Target, large ribosomal subunit protein eL8: MAIYVKFQTPKEVQDLAYDLVEKARDTGKISKGANEVTKQVERGQAKLVVMAEDISPEEILAHMPVLCEEKNIPYAYVSSKDELGTSAGLHISTAAVAVLNPGKDKTTLETLVKKTSELKEQ

Starting antibody Fv: VH: EVKLVESGGGLVQPGGSLKLSCATSGFTFNNDVMYWVRQNSEKRLEWVAFIWQSVDIEFYADIVKGRFTISRDNAKNTLYLQMSRLKSEDTAMYYCTRRANDGGNLGLIPSAFGDWGQGTLVTVSA VL: DIQMTQTTSSLSASLGDRVTISCRASQDAKKYVNWYQQKPDGTVKLLIFYTSNLQSGVPSRFSGSGSGTDYSLTISNLEQEDIATYFCQQNQIFPFTFGGGTKLEIL

This is the structural model for those sequences.
């Protein structure tokens, strides 16, 4: 596992994360890219951070789990930067997405926060 | 002009401790990821540790975990490496480095060692 | 871990020559390979990052190429100041690892 991946995420949980990003993009608000997501976490604006597990150099996301913990912001992983980029509405890959407002999909956000919290405690 | 000047090396017995310092100038220290890299007597280069812009975010090579602590004092523009329970295999020239910056459109280059100090020698010998 | 191998430990060439220094990764480095020059006095500088990007201030006679597991540094028109040991390094995955070095001597 990459140095910033703190727990293994089952595919069903990954699929929830992709779905939330897409729906938050359409009906809510997201931020995209490692630098922009970092800013939103530092400002306390993110409700959830989604990170791709396949980022190189790994240093790009090395700080993110620690920063999220300090700010009490939940975080989740997905396997593919390409698919994460597509879910965020990009034609290119992205390392991370911050969900600032889930829009109409508050239930998926709550479910994902609960599932990732359980995975982190294992 | 970027300057990195290591100090604090010397001769120490196995099990001993040393604290290395790296005085920096010529760049905005608070915005940089800083690294320690060492070179042993066989001339092999090995990354040792890095520290994020924040003082609480640190990473270590497996062979030094639990024995070495990287830290920074942003007010003094100084990077540190506290070494404990030193072993003969820790004998090396220790270099302070910072994240590369291409000086242009790409900006900072993660995990590329852009500027290097002259090094400080640590010798661990009975 | 990705291991970086420079099978040629030393190389001799004449002033004005073109030389190529090879580096092989134990698995796909995805072009996340950097090159460093260490002068005989111990001074180290970054030459090339991300396979082929020339660091600011490095002479254009240095160039890099490669993909997958095979990477190289090319020095054209060798000059006396190019006497050094050259290291490759990968930053694709943690831990960041270096090749063993290739010492270049000028006849």
């Amino acid at each position: 596992m990459a140095i910033y991946v703190k727990f293994q995420t089952p595919k069903e949980v990954q699929d929830l994360a992709y779905d939330l990003v897409e729906k938050a993009r359409d009906t809510g608000k997201i931020s995209k890219g490692a630098n922009e997501v970092t800013k939103q976490v530092e400002r306390g604006q993110a409700k959830l951070v989604v990170m791709a597990e396949d980022i190189s150099p790994e240093e790009i996301l090395a700080h993110m789990p620690v920063l999220c913990e300090e700010k009490n912001i939940p975080y989740a992983y997905v396997s593919s930067k390409d698919e994460l980029g597509t879910s965020a509405g990009l034609h290119i890959s992205t390392a991370a997405v911050a969900v600032l407002n889930p829009g109409k999909d508050k239930t998926t956000l709550e479910t994902l926060v609960k599932k990732t919290s359980e995975l982190k405690e294992q | 002009e970027v300057k990195l000047v290591e100090s604090g090396g010397g001769l120490v017995q196995p099990g001993g401790s040393l604290k290395l310092s790296c005085a920096t100038s010529g760049f905005t220290f608070n915005n940089d990821v800083m690294y320690w890299v060492r070179q042993n007597s066989e001339k092999r280069l090995e990354w040792v540790a890095f520290i994020w812009q924040s003082v609480d975010i640190e990473f270590y090579a497996d062979i030094v975990k639990g024995r070495f602590t990287i830290s920074r004092d942003n007010a003094k523009n100084t990077l540190y490496l506290q070494m404990s329970r030193l072993k003969s295999e820790d004998t090396a020239m220790y270099y302070c480095t910072r994240r590369a910056n291409d000086g242009g459109n790409l900006g900072l280059i993660p995990s590329a060692f852009g500027d290097w100090g002259q090094g400080t020698l640590v010798t661990v010998s009975a | 871990d990705i291991q970086m191998t420079q099978t040629t430990s030393s190389l001799s060439a004449s002033l004005g020559d073109r030389v190529t220094i090879s580096c092989r990764a134990s698995q796909d480095a995805k072009k996340y390979v950097n090159w460093y020059q260490q002068k005989p006095d111990g001074t180290v500088k970054l030459l090339i990052f991300y396979t082929s990007n020339l660091q600011s201030g490095v002479p254009s006679r240095f160039s890099g190429s490669g993909s997958g597991t095979d990477y190289s540094l090319t020095i054209s028109n060798l000059e006396q100041e190019d006497i050094a040991t050259y290291f490759c390094q990968q930053n694709q995955i943690f831990p960041f690892t270096f090749g063993g070095g290739t010492k270049l001597e000028i006849l």

The site comprised target loop residues Ile3, Ile55, Ser56 and Pro57 and helical residues Glu58, Glu59, Ile60, Ala62, His63, Val66, Leu67 and Glu70. Initially, VH surrounded Glu59 and covered the adjoining helix, while VL met Ile3 and Ser56 to Glu58. All structures and binding effects described here were computed, not measured. Binder residues are marked VH or VL and numbered sequentially along each chain, and unmarked residues belong to the target. The parent is the best design preceding each trial.

## Trial 1

Once tyrosine was in place of VL Gln92 and arginine in place of VL Ile93, predicted affinity was higher. In CDR-L3, VL Tyr92 retained the glutamine's packing and backbone hydrogen bond with Ser56. Whereas the isoleucine had only grazed Glu58, VL Arg93 hydrogen-bonded to Ser56, suggesting that a polar side chain suited this loop. Both substitutions were carried forward.

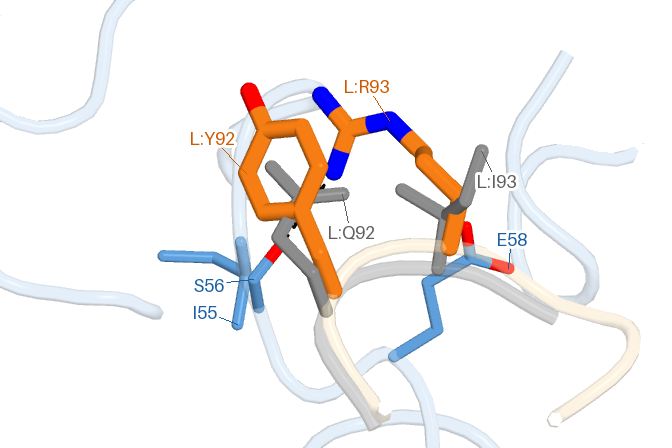
Tyrosine in place of VL Gln92 and arginine in place of VL Ile93 (old gray, new orange), with target Ile55, Ser56 and Glu58 (blue). Only one of the repeated predictions is pictured each time, with dashes for its possible hydrogen bonds; the text goes by what most predictions agree on, which may be fewer bonds.

## Trial 2

With aspartate in place of VH Tyr35 and leucine in place of VL Phe94, the binder was predicted to bind far less readily. VH Tyr35 had packed against and hydrogen-bonded to Glu59, while VL Phe94 had contacted Ile3 and, through its backbone, Glu58. The variant could not be placed reliably, perhaps because aspartate repelled Glu59. The parent was retained.

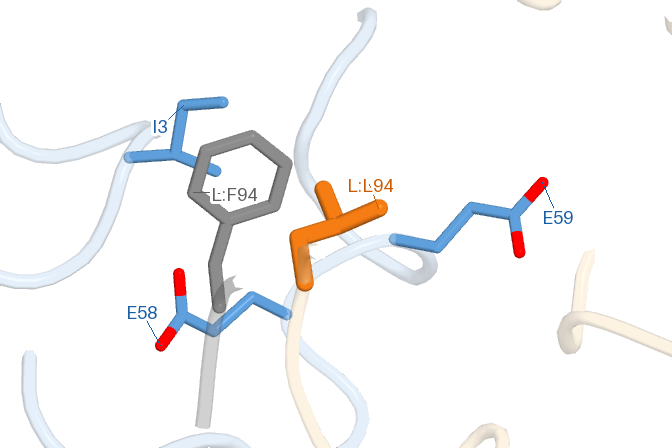
Leucine in place of VL Phe94, with Ile3, Glu58 and Glu59.

## Trial 3

When methionine in place of VH Ile57, serine in place of VL Asn91 and lysine in place of VL Arg93 were introduced, the modelled binder became a far looser partner. The original residues had, respectively, packed against His63 and Val66, brushed Pro57 and hydrogen-bonded to Ser56. No dependable complex emerged to explain why such moderate changes cost so much, and none was kept.

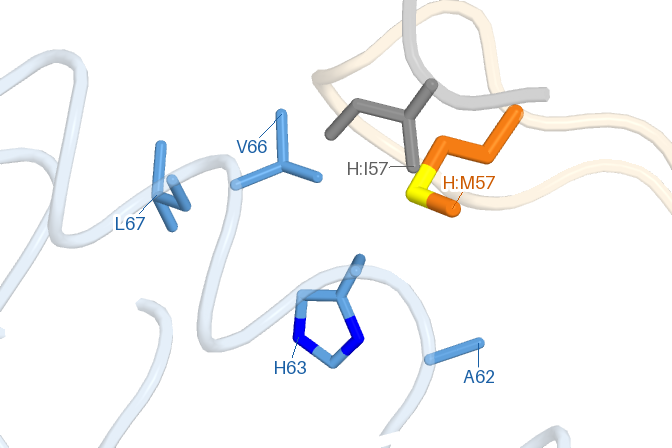
Methionine in place of VH Ile57, with Ala62, His63, Val66 and Leu67.

## Trial 4

Once the sequence held leucine in place of VH Tyr35, isoleucine in place of VH Phe50 and tyrosine in place of VH Ile57, computed affinity was far lower. Leucine lacked a hydroxyl for Glu59, isoleucine lacked the ring that had spanned Ile3, Glu59 and Ala62, and tyrosine may have crowded His63 and Val66. The binding geometry was uncertain, and the parent stood.

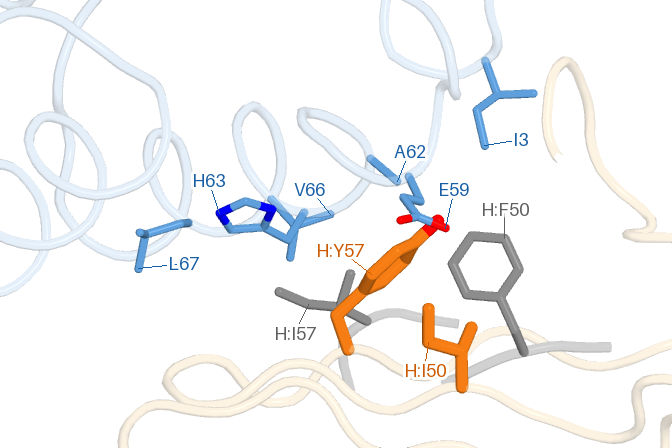
Tyrosine in place of VH Ile57 and isoleucine in place of VH Phe50, with Ile3, Glu59, Ala62, His63 and Val66.

## Trial 5

Carrying glycine in place of VH Pro110 and asparagine in place of VL Tyr92, the binder was expected to engage eL8 far less readily. The CDR-H3 proline had rested against Pro57, Glu59 and Ile60, and the tyrosine against Ser56. Both replacements offered less packing surface, and glycine may have loosened the loop. No reliable pose was obtained, and both were discarded.

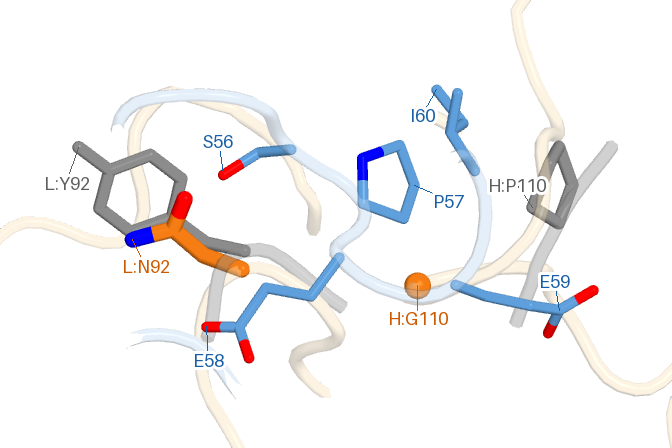
Asparagine in place of VL Tyr92 and glycine in place of VH Pro110, overlaid on the parent's pose, with Ser56 to Ile60.

## Trial 6

Engineering in serine in place of VH Trp52, tryptophan in place of VH Arg99 and tyrosine in place of VL Phe94 gave a far looser predicted partner. VH Trp52 had lain against Thr38 and His63, VH Arg99 had formed a salt bridge with Glu59, and VL Phe94 had packed against Ile3. Lost charge pairing or added bulk beside Glu59 may have contributed, but the variant's placement was unresolved. The parent remained.

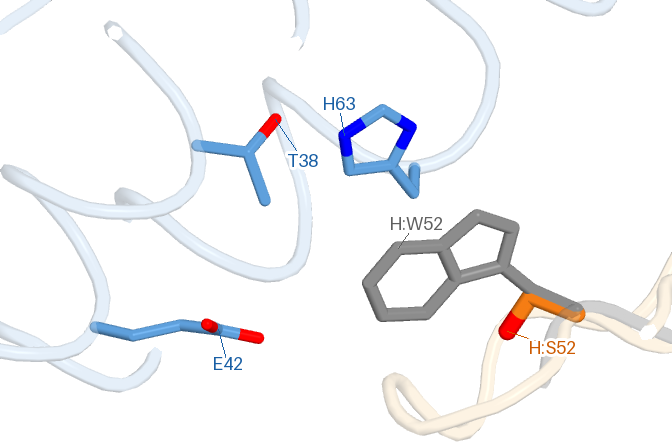
Serine in place of VH Trp52, overlaid on the parent's pose, with Thr38, Glu42 and His63.

## Trial 7

Once glutamine was in place of VH Phe50 and leucine in place of VH Phe59, predicted affinity fell sharply. Both CDR-H2 rings had covered Ile3 and Ala62, with VH Phe50 also reaching Glu59. No trustworthy pose resulted, possibly because this nonpolar patch needed broad aromatic cover. Neither substitution was kept.

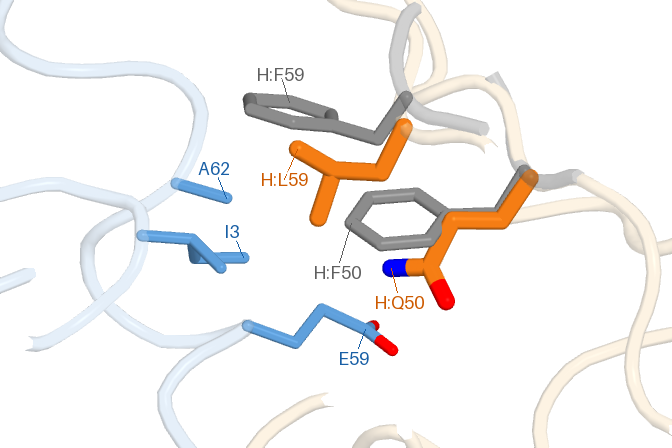
Glutamine in place of VH Phe50 and leucine in place of VH Phe59, overlaid on the parent's pose, with Ile3, Glu59 and Ala62.

## Trial 8

With tyrosine in place of VH Trp52 and leucine in place of VL Phe96, the binder was predicted to bind far more readily. The smaller ring kept His63 but gave up Thr38, and neither residue at VL 96 made stable target contact. Elsewhere, VL Arg93 gained a salt bridge with Glu58, and VL Phe94 now packed against that glutamate. Reduced bulk may have let the Fv settle closer there, although neither substitution was tested alone. This variant became the parent.

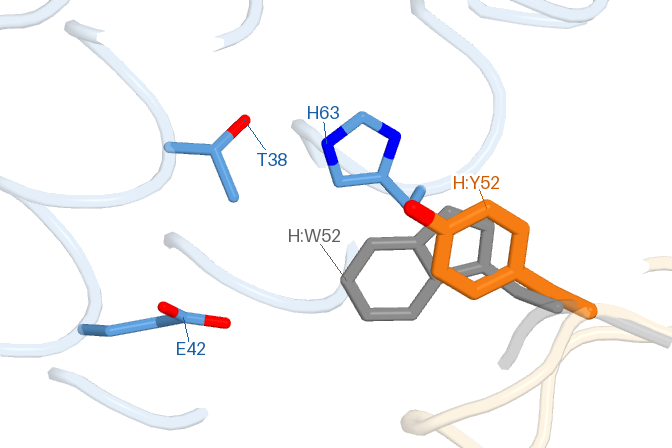
Tyrosine in place of VH Trp52, with Thr38, Glu42 and His63.

## Trial 9

When glutamate in place of VH Phe50, valine in place of VH Phe59 and arginine in place of VL Phe94 were built in, the modelled partnership was far looser. All three rings had packed against Ile3, and the VH pair against Ala62. Charged or small replacements probably suited that surface poorly, and the new glutamate risked repelling Glu59. The complex could not be modelled with confidence, and the parent stood.

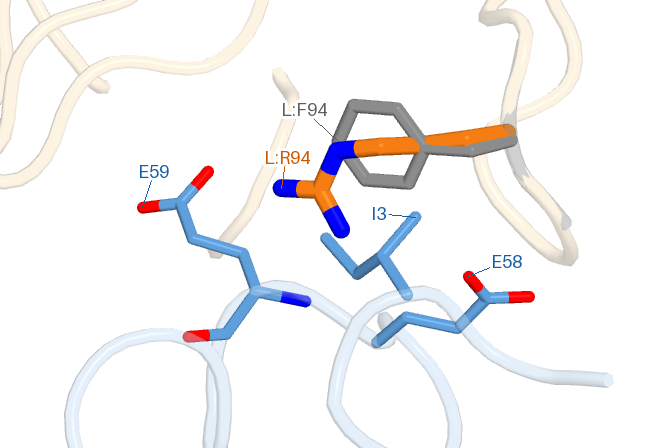
Arginine in place of VL Phe94, overlaid on the parent's pose, with Ile3, Glu58 and Glu59.

## Trial 10

Once leucine was in place of VH Val33 and isoleucine in place of VH Pro110, computed affinity was much lower. The leucine still packed against Glu59, but the isoleucine only skimmed Pro57, abandoning the proline's contacts with Glu59 and Ile60. Glu59 also lost its salt bridge with VH Arg99 and its hydrogen bond to the VH Ser111 backbone. VH Tyr52 gained Ala62 packing and a hydrogen bond to the Glu59 backbone, and VH Ser111 reached Pro57, apparently without compensating. Both substitutions were dropped.

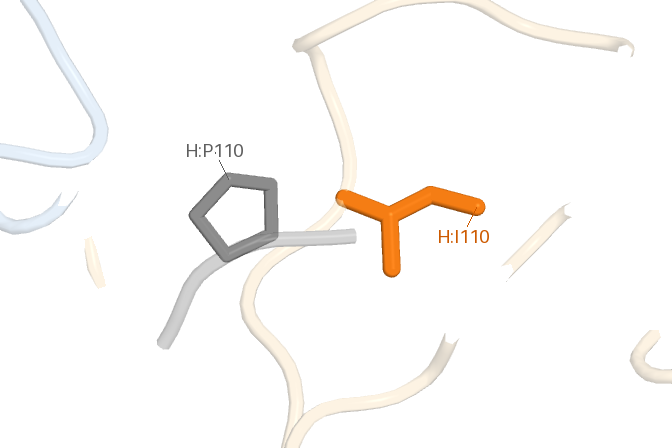
Isoleucine in place of VH Pro110, with the parent overlaid on the new pose and no target residue near enough to draw.

## Trial 11

Bearing methionine in place of VH Phe50, phenylalanine in place of VH Val55 and leucine in place of VL Tyr92, the binder was expected to bind far less readily. The methionine kept Glu59 but lost Ile3 and Ala62. The leucine lost the backbone hydrogen bond to Ser56 and made only glancing contacts. VL Arg93 released Ser56 and Glu58, and VH Val33 left Glu59. These losses seemingly outweighed new packing of VH Phe55 against Glu42 and Leu67, where valine had made no lasting contact. The parent was retained.

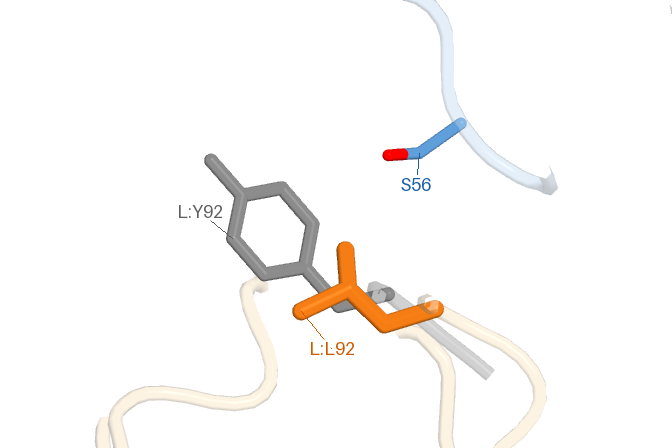
Leucine in place of VL Tyr92, with Ser56.

## Trial 12

Introducing glycine in place of VH Ser111 and lysine in place of VL Phe94 made a far looser predicted partner. The serine had bonded to Glu59 through both backbone and side chain, and the phenylalanine had packed against Ile3 and Glu58. Losing the hydroxyl, the ring or both plausibly explained the result, though no credible pose was found. Neither substitution advanced.

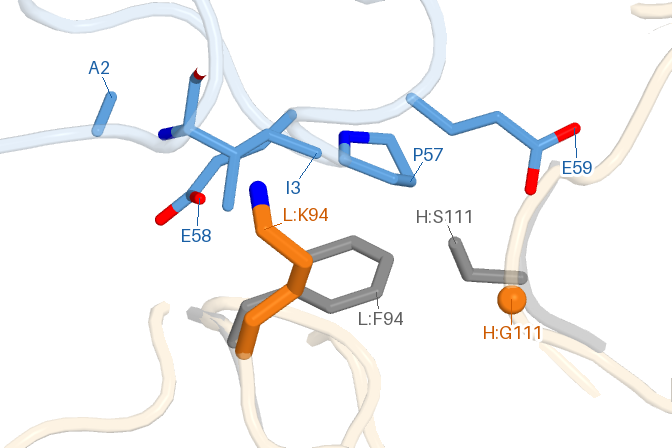
Lysine in place of VL Phe94 and glycine in place of VH Ser111, overlaid on the parent's pose, with Ile3, Pro57, Glu58 and Glu59.

## Trial 13

Once the sequence held proline in place of VH Tyr52, valine in place of VH Ile57 and asparagine in place of VH Leu106, predicted affinity was higher. The proline only brushed Ala62 and His63, the valine kept Val66 but lost His63, and VH 106 remained without stable target contact. VH Val55 now packed against His63 and Leu67, suggesting that a more compact CDR-H2 had let it approach the helix. All three were carried forward.

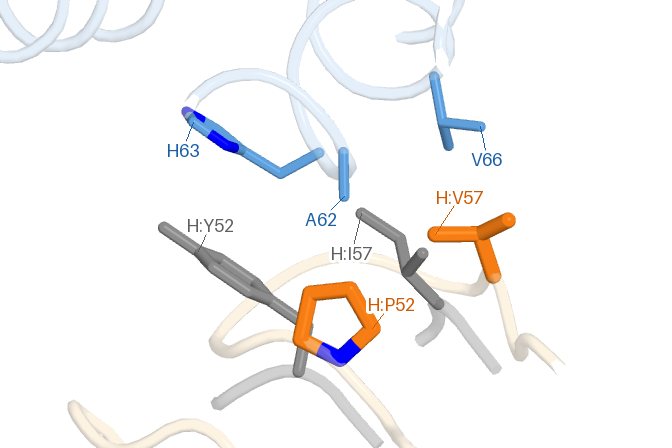
Valine in place of VH Ile57 and proline in place of VH Tyr52, with Ala62, His63 and Val66.

## Trial 14

With isoleucine in place of VH Pro52 and tyrosine in place of VH Arg99, the binder was predicted to bind far less readily. The isoleucine packed more fully against Ala62 and His63. The tyrosine packed against Glu59, which the arginine had by then only grazed, and VL Phe94 also reached that glutamate. However, VH Val33 lost Glu59, VH Val55 lost Leu67 and VH Phe59 lost Ala62, so the larger side chains may have displaced their neighbours. The parent was retained.

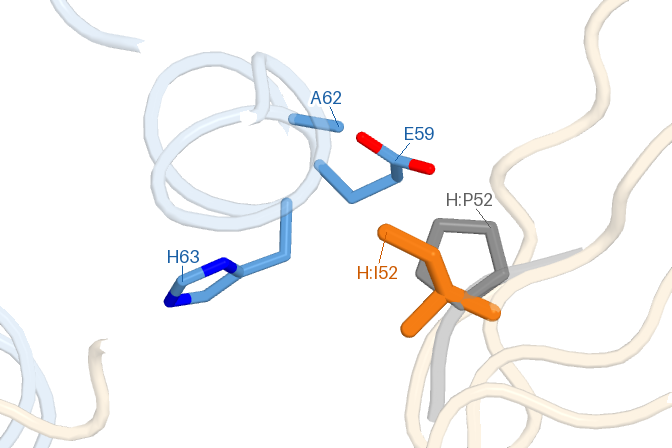
Isoleucine in place of VH Pro52, with Glu59, Ala62 and His63.

## Final design and target preferences

The best design, from trial 13, had a confidently modelled interface and far stronger predicted binding than the start. It carried VH Pro52, Val57 and Asn106 and VL Tyr92, Arg93 and Leu96.

Final sequence: VH: EVKLVESGGGLVQPGGSLKLSCATSGFTFNNDVMYWVRQNSEKRLEWVAFIPQSVDVEFYADIVKGRFTISRDNAKNTLYLQMSRLKSEDTAMYYCTRRANDGGNNGLIPSAFGDWGQGTLVTVSA VL: DIQMTQTTSSLSASLGDRVTISCRASQDAKKYVNWYQQKPDGTVKLLIFYTSNLQSGVPSRFSGSGSGTDYSLTISNLEQEDIATYFCQQNYRFPLTFGGGTKLEIL

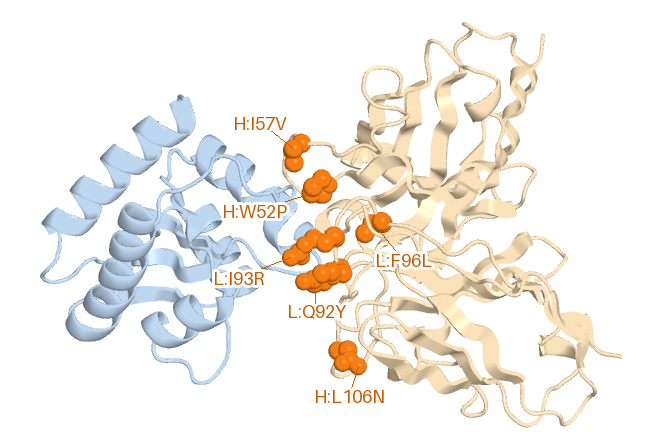
The final complex, with the target pale blue, the binder pale orange and side chains differing from the start as orange spheres.

Because substitutions were always combined, individual preferences were inferred. The predictions favored enclosing Glu59 with hydroxyl donors at VH Tyr35 and VH Ser111 and compact packing from VH Val33 and VH Pro110. They favored phenylalanines at VH 50, VH 59 and VL 94 over Ile3 and its surroundings, and VL Tyr32, Tyr92 and Arg93 as packing and hydrogen-bonding partners for Ser56. Along His63, Val66 and Leu67, they favored small nonpolar valines at VH 55 and VH 57, beside proline at VH 52. They disfavored acidic groups near Glu59, aromatics in place of VH Arg99, glycine at VH 110 or VH 111, removal of the rings covering Ile3, and bulk that added peripheral contacts at the expense of central ones.